An antibody Fv against a DUF4829 domain-containing protein

A site built largely from β-strands poses a mixed chemical problem. A binder must cover nonpolar side chains, satisfy exposed backbone groups and accommodate nearby charges, all on a surface with little give. Here the site belongs to a DUF4829 domain-containing protein from Paenibacillus.

Target sequence: MRKSRILLIWMLALFLTACSSSDDASLPDVQERERKDAINTEQMRKENELLKEQVRNNQKEKDEKDAKEQEEVESLRETLNITFKLMAAMQSNNYTYLESVSSPNIEISQQNNIIISKLEQGDYEVPFLQDVSLNNLEYRGFNPLDSDRVILHMAIIWSDGNSALDLYYIRSEEGNWLFDGLLTNG

Starting Fv: VH: EVQLVQSGAEVKKPGESLKISCKGSGYGSNNYTMGWVRQMPGKGLEWMGDIDNVLLMKTYSEKFKVQVTISADKSISTAYLQWSSLKASDTAMYYCARTWDLDEDDINNGYPYWGQGTLVTVSS VL: DIVMTQTPLSLSVTPGQPASISCRSSQSPLYDYGNTYNHWYLQKPGQSPQLLIYKVSNRASGVPDRFSGSGSGTDFTLKISRVEAEDVGVYYCSQDNLITRTFGQGTKVEIK

The two are predicted to dock like this:
């Protein structure tokens, strides 16, 4: 539907040509015609400037929407990648990796193999999860709360049911995503 | 039908350890949260903490998080409440309670099922 | 932690008359898929607590329709349209934020 960008100017030009009583015009009619032509030219110029502004505004809105969509896709990819590595690190007791991807709201207990999520509502303790891998970890959704905080909704699928997991991520001042909490609904 | 059966009453002295249990039974018990609730003599209900029966994820009330340990053994459908060193102020009735089976699309997280209570008396 | 404040703390009711118990939370409940996690329990003398109302207004299985719950924001109400002798006990409101839970102080309901 790309049909309209020249139409308006040519239609106005054709309209002016069609409106001729071609012979002689008296002097008073000439002055009135010149005033109407000046007014019409100024109206066309104002209309053209409004159309140019509308095009610029529409392009700005599209560019902003595309950038937001790209940011959300990158955020999903990065946090999902961290999620799989986080599950592997819990099973291998990779404390170095766990600490490197965790925000200040996370405490890793090496003595007890526990992740403690320190949330406003309270502390949530998670023993290092076992038997979780690509074979049974399922993506359920992604919730970008704002540009610096997202929730990744996952589930662990068992032979006799599933367990819902919400993984909270926060962007650091350096722009990196950090693991900020692990909760189950219940 | 879901039933929660708690271990029997305990009479203890200050400084002793104690572990009480809550065993669940009944159909439809795949994924749920088990909680512990204290009731001191003549007082109201106090939530102590929750534990999920599958992943053993747990939360504590701030008041209780350094005083007790909550744990579970999913192979026998049993949750535990444990003290390393009892105080006289731990004298109370302790209830276990649990949620319905968890449903991601319709969260019902109240406690419809309750144990009979375990009376713990701590005195010298 | 959330603080739940019940009023009144004690209520003496003539049989057949209505009763109303108020519960106020220190924080608005966490909004989650349109749910508000405010619940009501009854503990009859010598018994374990029992769930009456969950998520503000839903009656638990077997709870008579003379019990109703309502509320929004930080204010919640349990109503008993006609108090009966079997309704004697301590009523607790409870709220959770999907991580921790809190009970109110309780409201003791007695028959005059």
């Amino acid at each position: 539907m790309r049909k309209s960008r020249i139409l308006l100017i040519w239609m106005l030009a054709l309209f002016l040509t069609a409106c001729s009583s071609s012979d002689d015009a008296s002097l008073p009619d000439v002055q009135e015609r010149e005033r109407k032509d000046a007014i019409n030219t100024e109206q066309m110029r104002k209309e053209n400037e409004l159309l140019k502004e509308q095009v610029r505004n529409n392009q700005k809105e599209k560019d902003e929407k595309d950038a937001k969509e790209q940011e959300e896709v990158e955020s999903l990819r990065e946090t999902l990648n961290i999620t799989f590595k986080l599950m592997a690190a819990m099973q291998s007791n990779n404390y170095t990796y766990l600490e490197s991807v965790s925000s200040p709201n996370i405490e890793i207990s090496q003595q007890n193999n526990i992740i403690i999520s320190k949330l406003e509502q309270g502390d949530y303790e998670v023993p290092f999860l076992q038997d979780v891998s690509l074979n049974n970890l399922e993506y359920r959704g992604f919730n970008p709360l704002d540009s610096d905080r997202v929730i990744l909704h996952m589930a662990i699928i068992w032979s006799d049911g599933n367990s819902a997991l919400d993984l909270y991520y926060i962007r650091s001042e350096e722009g990196n995503w950090l693991f900020d909490g692990l909760l189950t609904n219940g | 039908e879901v039933q929660l059966v708690q271990s029997g009453a305990e009479v203890k002295k200050p400084g002793e350890s104690l572990k009480i249990s809550c065993k669940g039974s009944g159909y439809g018990s795949n994924n749920y949260t088990m909680g512990w609730v204290r009731q001191m003599p003549g007082k109201g209900l106090e939530w102590m903490g929750d534990i999920d029966n599958v992943l053993l994820m747990k939360t504590y009330s701030e008041k209780f998080k350094v005083q007790v340990t909550i744990s579970a053994d999913k192979s026998i459908s049993t949750a535990y409440l444990q003290w390393s060193s009892l105080k006289a102020s731990d004298t109370a009735m302790y209830y276990c309670a649990r949620t319905w089976d968890l449903d991601e699309d319709d969260i019902n997280n109240g406690y419809p099922y309750w144990g009979q209570g375990t009376l713990v008396t701590v005195s010298s | 932690d959330i603080v739940m404040t019940q009023t009144p703390l004690s209520l003496s009711v003539t049989p057949g008359q209505p009763a109303s118990i108020s519960c106020r939370s220190s924080q608005s409940p966490l909004y989650d898929y349109g749910n508000t996690y405010n619940h009501w329990y009854l503990q009859k003398p010598g018994q374990s607590p029992q769930l009456l109302i969950y998520k503000v207004s839903n009656r638990a299985s077997g709870v008579p329709d003379r019990f109703s719950g309502s509320g929004s924001g930080t204010d919640f109400t349990l109503k008993i349209s006609r108090v009966e002798a079997e309704d004697v006990g301590v009523y607790y409101c409870s709220q959770d934020n999907l991580i921790t839970r809190t009970f109110g102080q309780g409201t003791k309901v007695e028959i005059k």

Every structure and outcome here is computed, so a prediction, not an experiment, decides how each variant fares. Binder residues carry H: or L: for the heavy or light chain, and target residues have no prefix. Numbering is sequential along each chain rather than by an antibody scheme. Each variant is made from the parent, the best design so far, and compared with it.

1. H:Ile107Leu alters a CDR-H3 residue that rests against Asn185. The result is a predicted loss, and the parent stays. Leucine finds no lasting contact with the target. The two side chains are isomers, so shape is the likely cause: branching at the β-carbon may suit this part of the loop.

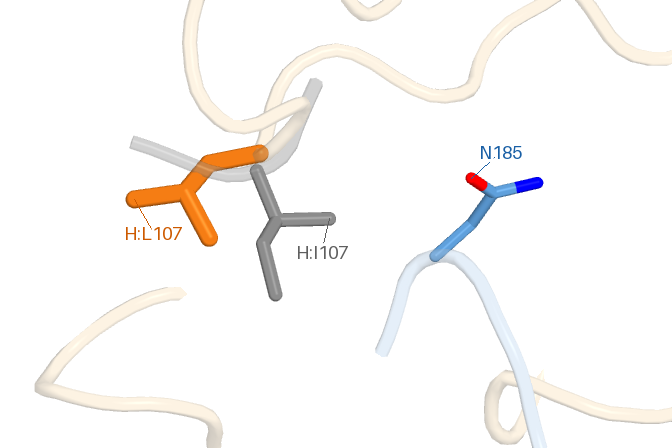
H:Ile107Leu beside Asn185, with the old side chain in gray, the new one in orange and the target in blue. Only one of the repeated predictions is pictured each time, with dashes for its possible hydrogen bonds; some don't hold up in repeat predictions, and the text doesn't count them.

2. H:Leu55Phe enlarges a CDR-H2 side chain nestled among Leu129, Ile156, Trp158 and Ser163. It is predicted to destabilize the complex severely, and leucine is retained. The variant cannot be placed on the target with confidence, so its contacts are unknown. A rigid aromatic ring is probably too bulky for this mostly nonpolar niche.

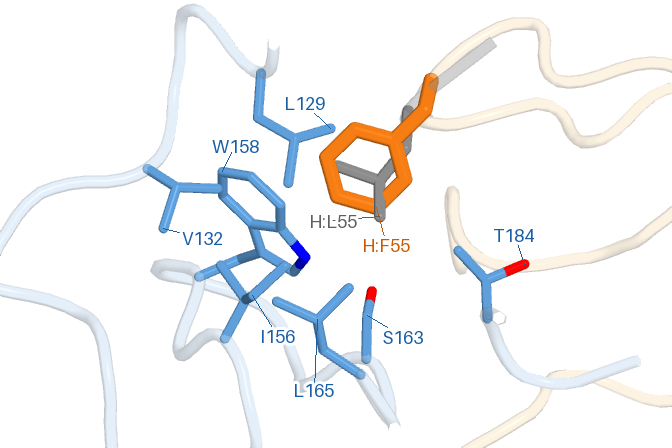
H:Leu55Phe among target residues including Leu129, Ile156, Trp158 and Ser163.

3. L:Tyr33Arg replaces a CDR-L1 tyrosine that has no consistent target partner. This variant is a better predicted binder and becomes the parent. The arginine forms a salt bridge with Asp166, and elsewhere H:Asp52 comes to rest on Thr184. A long cationic side chain apparently reaches a carboxylate that tyrosine leaves unused.

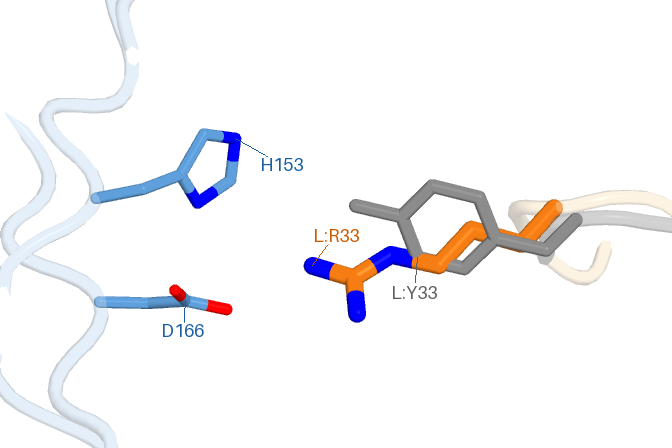
L:Tyr33Arg with His153 and Asp166.

4. H:Met57Val, H:Lys58Pro, H:Leu102Phe and L:Asn97Arg come together. In CDR-H2, the methionine lies against Tyr124, Val126, Leu129, Leu182, Leu183 and Thr184, while the lysine meets Glu125 through packing, a salt bridge and a hydrogen bond between backbones. The CDR-H3 leucine touches Asn185 and Gly186, and the CDR-L3 asparagine touches Gln121. A large predicted loss follows, and the set is discarded. No reliable binding geometry emerges. Proline lacks an amide hydrogen and may disrupt backbone pairing, and valine lacks methionine's reach, but no single substitution can be blamed.

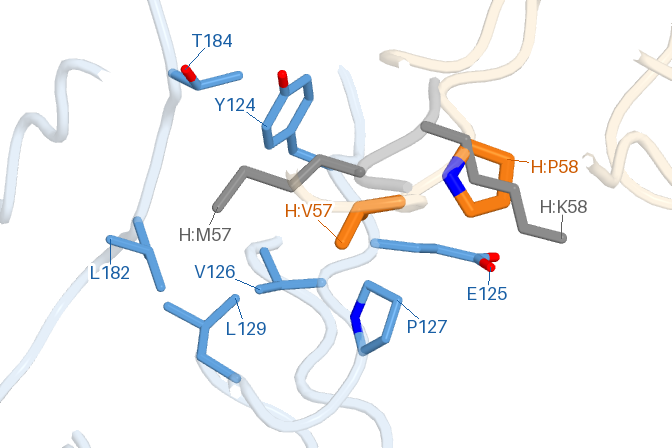
H:Met57Val and H:Lys58Pro, overlaid on the parent's pose, near Tyr124, Glu125, Val126 and Thr184.

5. H:Glu104Pro changes a CDR-H3 glutamate that forms a salt bridge with Arg140 and touches Ala164. The variant is a poorer predicted binder and is set aside. Proline keeps the contact with Ala164 but cannot pair with arginine. In this parent, the lost salt bridge seems to go uncompensated.

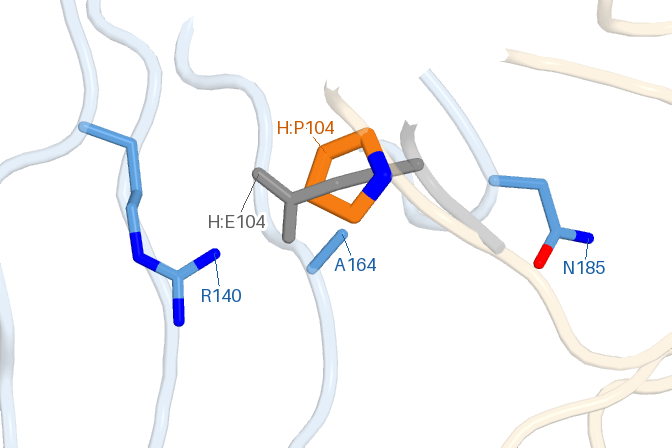
H:Glu104Pro with Arg140, Ala164 and Asn185.

6. H:Asp103Ser removes the neighboring charge, from a residue with no persistent target contact. The substitution is predicted to destabilize the complex, so aspartate remains. The serine variant gains a backbone hydrogen bond to Asn185, and H:Glu104 now leans on Arg140. These added contacts do not explain the loss.

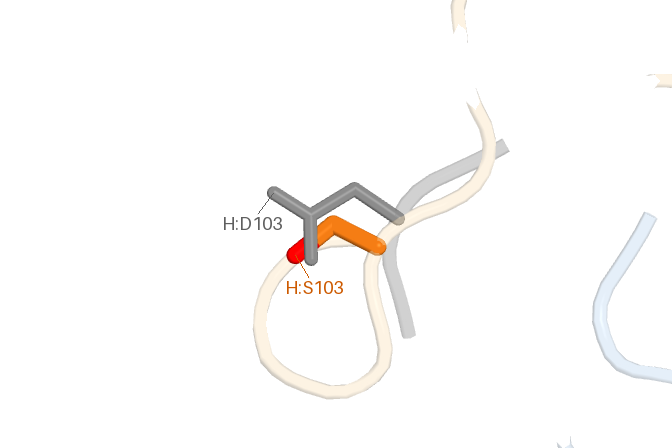
H:Asp103Ser, with no target residue close enough to show.

7. L:Asp96Asn turns an acid into an amide at a CDR-L3 position that does not steadily engage the target. It brings a predicted loss and is dropped. Asparagine is likewise unengaged, yet H:Asn30 loses its hydrogen bond to the Asp160 backbone and H:Glu104 its salt bridge with Arg140. The aspartate may act indirectly, helping to position the binding loops.

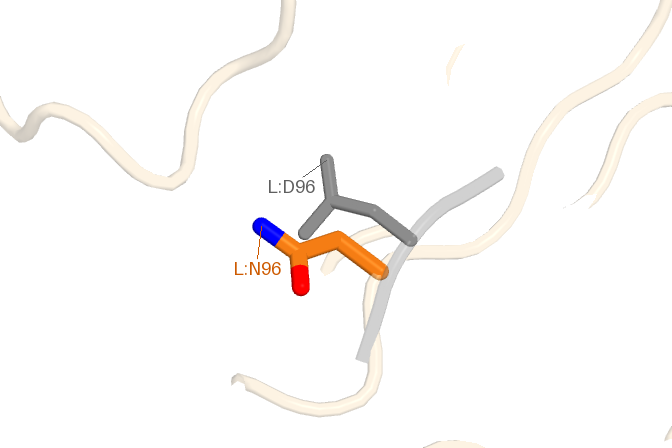
L:Asp96Asn, with no target residue in drawing range.

8. H:Leu102Met puts an unbranched side chain where leucine meets Asn185 and Gly186. The parent remains the better predicted binder. Methionine touches Asn185 but not Gly186, and although H:Glu104 gains a hydrogen bond to Asn162, L:Asp32 now sits close to Asp166. Reduced packing and repulsion between these carboxylates could both contribute.

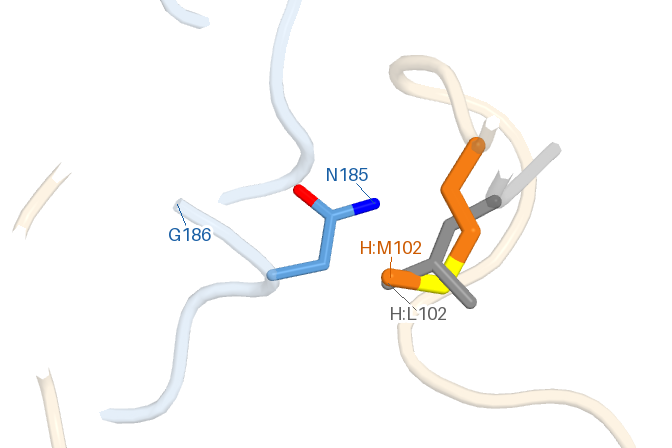
H:Leu102Met beside Asn185 and Gly186.

9. H:Asp52Tyr, H:Val54Arg and H:Leu56Gly in CDR-H2 are combined with H:Ile107Thr. In the parent, the aspartate rests on Thr184 and the valine on Trp158, while the leucine only grazes Glu125 and Pro127, as the isoleucine does Asn185. The combination is predicted to stabilize the complex, and all four substitutions pass into the new parent. H:Tyr52 hydrogen-bonds to Ser163 and covers Gly186. H:Arg54 keeps the Trp158 contact and adds a salt bridge with Asp160. H:Gly56 skims Pro127, and H:Thr107 has no regular partner. Elsewhere, H:Ser29 meets Asp160, H:Leu55 gains Trp158 while releasing Ser163, and H:Asp103 makes a backbone hydrogen bond to Asn185. The contacts of H:Asn30 with Asp160 and H:Met57 with Leu182 disappear. Tyrosine and arginine plausibly help by combining packing with polar bonding, though neither is tested alone.

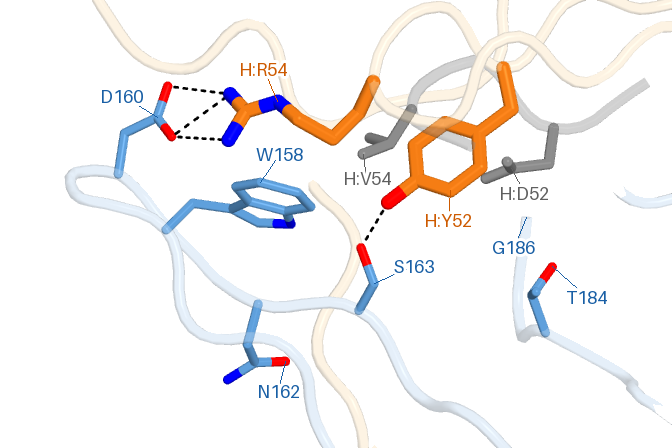
H:Asp52Tyr and H:Val54Arg near Trp158, Asp160, Ser163, Thr184 and Gly186.

10. H:Met57His places an imidazole where methionine contacts Tyr124, Val126, Pro127 and Thr184. The predicted loss is large, and methionine stays. Histidine retains Pro127 and Thr184, even hydrogen-bonding to the latter, but gives up Tyr124 and Val126. L:Arg33 gains packing against His153, whereas H:Ser29 leaves Asp160 and H:Glu104 loses a backbone hydrogen bond to Asn162. A new polar bond seems a poor exchange for flexible, nonpolar coverage of this patch.

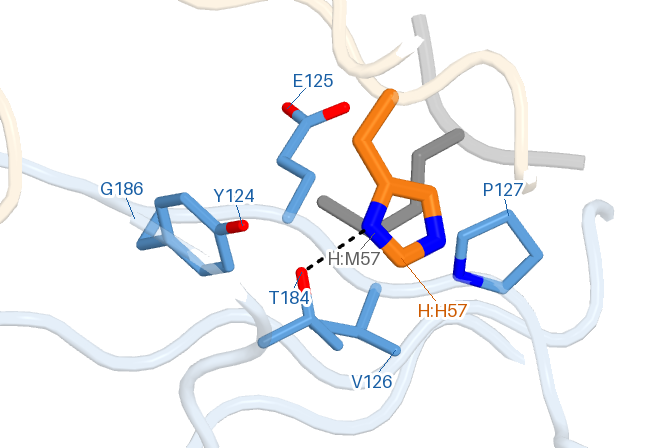
H:Met57His among Tyr124, Val126, Pro127 and Thr184.

11. H:Ser29Arg lengthens a CDR-H1 residue that touches Asp160. It yields a poorer predicted binder and is not kept. Arginine lies against Asp160 without forming a salt bridge, and H:Tyr52 adds packing with Ser163. The contacts offer no clear cause, although with H:Arg54 already paired to Asp160, another cation may have little to gain.

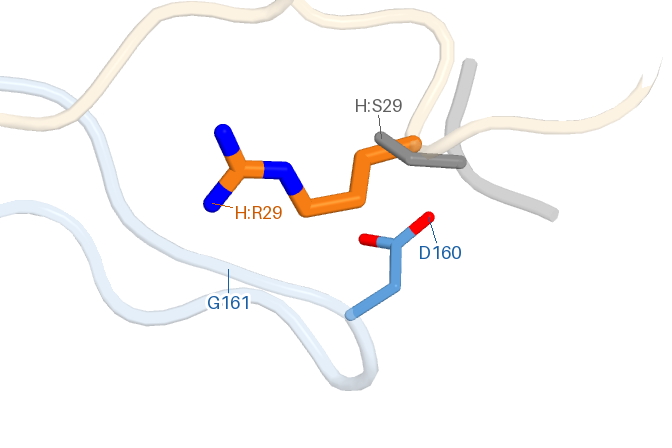
H:Ser29Arg beside Asp160 and Gly161.

12. H:Tyr52Trp, H:Arg54Lys, H:Gly56Tyr and L:Tyr31Trp are made at once. Beforehand, H:Tyr52 engages Ser163 and Gly186, H:Arg54 engages Trp158 and Asp160, H:Gly56 brushes Pro127, and L:Tyr31 in CDR-L1 rests on Gln121. Predicted binding is essentially unchanged, so the parent stands. H:Trp52 lacks tyrosine's hydrogen bond but lies against Ser163, Thr184 and Gly186. H:Lys54 preserves both the packing and the salt bridge, H:Tyr56 only skims Glu125 and Pro127, and L:Trp31 meets Leu183. H:Asn31 gains a hydrogen bond to Ser163, and H:Glu104 rearranges its bonding to Asn162. These positions appear tolerant, though opposing effects could be cancelling.

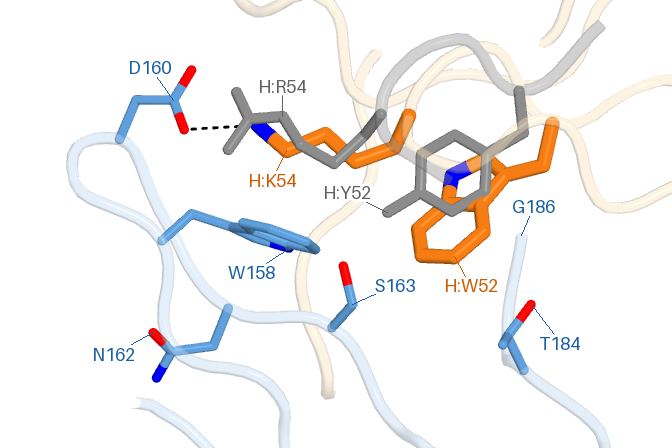
H:Tyr52Trp and H:Arg54Lys near Trp158, Asp160, Ser163, Thr184 and Gly186.

13. H:Glu104Pro is made in the current parent, where glutamate lies against Arg140, Ala155, Asn162 and Ala164, with a salt bridge to Arg140 and a backbone hydrogen bond to Asn162. The outcome is a predicted gain, and the variant becomes the parent. Proline fits against Ala155, Asn162, Ser163 and Ala164, while H:Asp105 takes over the salt bridge with Arg140. Ser163 also gains a hydrogen bond with H:Asn31 and packing with H:Tyr52. The contrast with variant 5 suggests that the substitutions from variant 9 let proline pack more broadly while a neighbor supplies the charge.

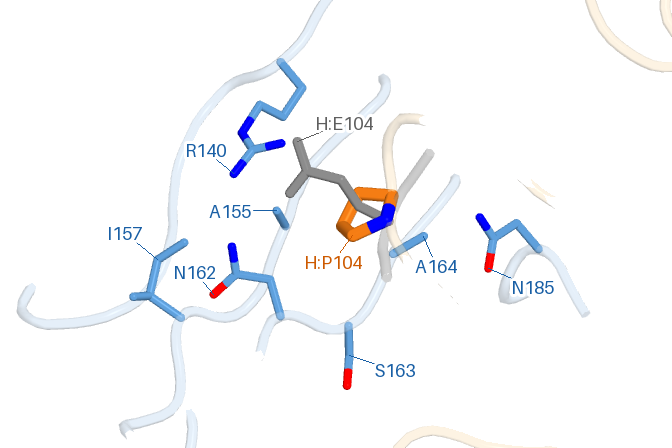
H:Glu104Pro with Arg140, Ala155, Asn162, Ser163 and Ala164.

14. H:Asn109Tyr accompanies L:Tyr31Ile, L:Arg33His and L:Ile99Asn. In the parent, H:Asn109 of CDR-H3 touches Gly186, L:Tyr31 now rests on Tyr168, L:Arg33 hydrogen-bonds to His153, and L:Ile99 of CDR-L3 sits among Leu119, Gln121, Gly122 and Leu183. Together the changes are predicted to destabilize the complex, and none is kept. L:Asn99 shifts to Tyr124, and the other new residues have no stable target partners. H:Met57 gains Leu129 and L:Thr100 packs against Gln121, but H:Asn31 loses its bond to Ser163 and H:Thr107 its hold on Asn185. Weaker light-chain engagement is a plausible cause, though the individual effects cannot be separated.

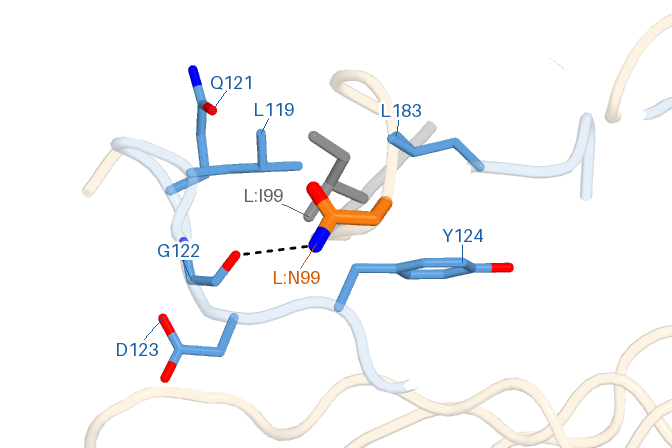
L:Ile99Asn near Leu119, Gln121, Gly122, Tyr124 and Leu183.

The best design is variant 13, a far better predicted binder than the start, with a confidently modelled interface. It carries H:Asp52Tyr, H:Val54Arg, H:Leu56Gly, H:Glu104Pro, H:Ile107Thr and L:Tyr33Arg.

Final Fv: VH: EVQLVQSGAEVKKPGESLKISCKGSGYGSNNYTMGWVRQMPGKGLEWMGDIYNRLGMKTYSEKFKVQVTISADKSISTAYLQWSSLKASDTAMYYCARTWDLDPDDTNNGYPYWGQGTLVTVSS VL: DIVMTQTPLSLSVTPGQPASISCRSSQSPLYDRGNTYNHWYLQKPGQSPQLLIYKVSNRASGVPDRFSGSGSGTDFTLKISRVEAEDVGVYYCSQDNLITRTFGQGTKVEIK

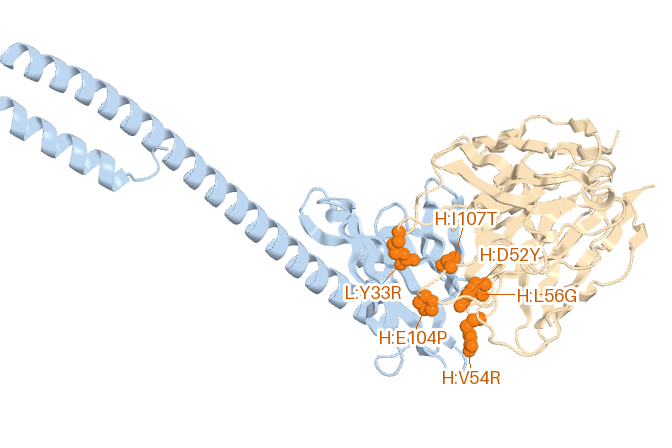
The final complex, with the target in pale blue, the binder in pale orange and side chains that differ from the start as orange spheres.

The predictions favor a nonpolar core in CDR-H2, with H:Leu55 against Leu129, Ile156 and Trp158, and H:Met57 against Tyr124 and Val126, beside the backbone pairing of H:Lys58 with Glu125. H:Leu102 and L:Ile99 extend the packing. Evidence from combined substitutions supports an aromatic residue at H:52 and a long cation at H:54 that spans Trp158 and Asp160. Arginine is favored at L:33, near His153 and Asp166. Arg140 appears to need an acidic partner in CDR-H3, and proline at H:104 is favored only where H:Asp105 fills that role.

The predictions disfavor phenylalanine at H:55 and histidine at H:57 most clearly. They also argue against arginine at H:29, methionine at H:102, leucine at H:107 and neutralizing H:Asp103 or L:Asp96, even when those acids make no steady contact with the target.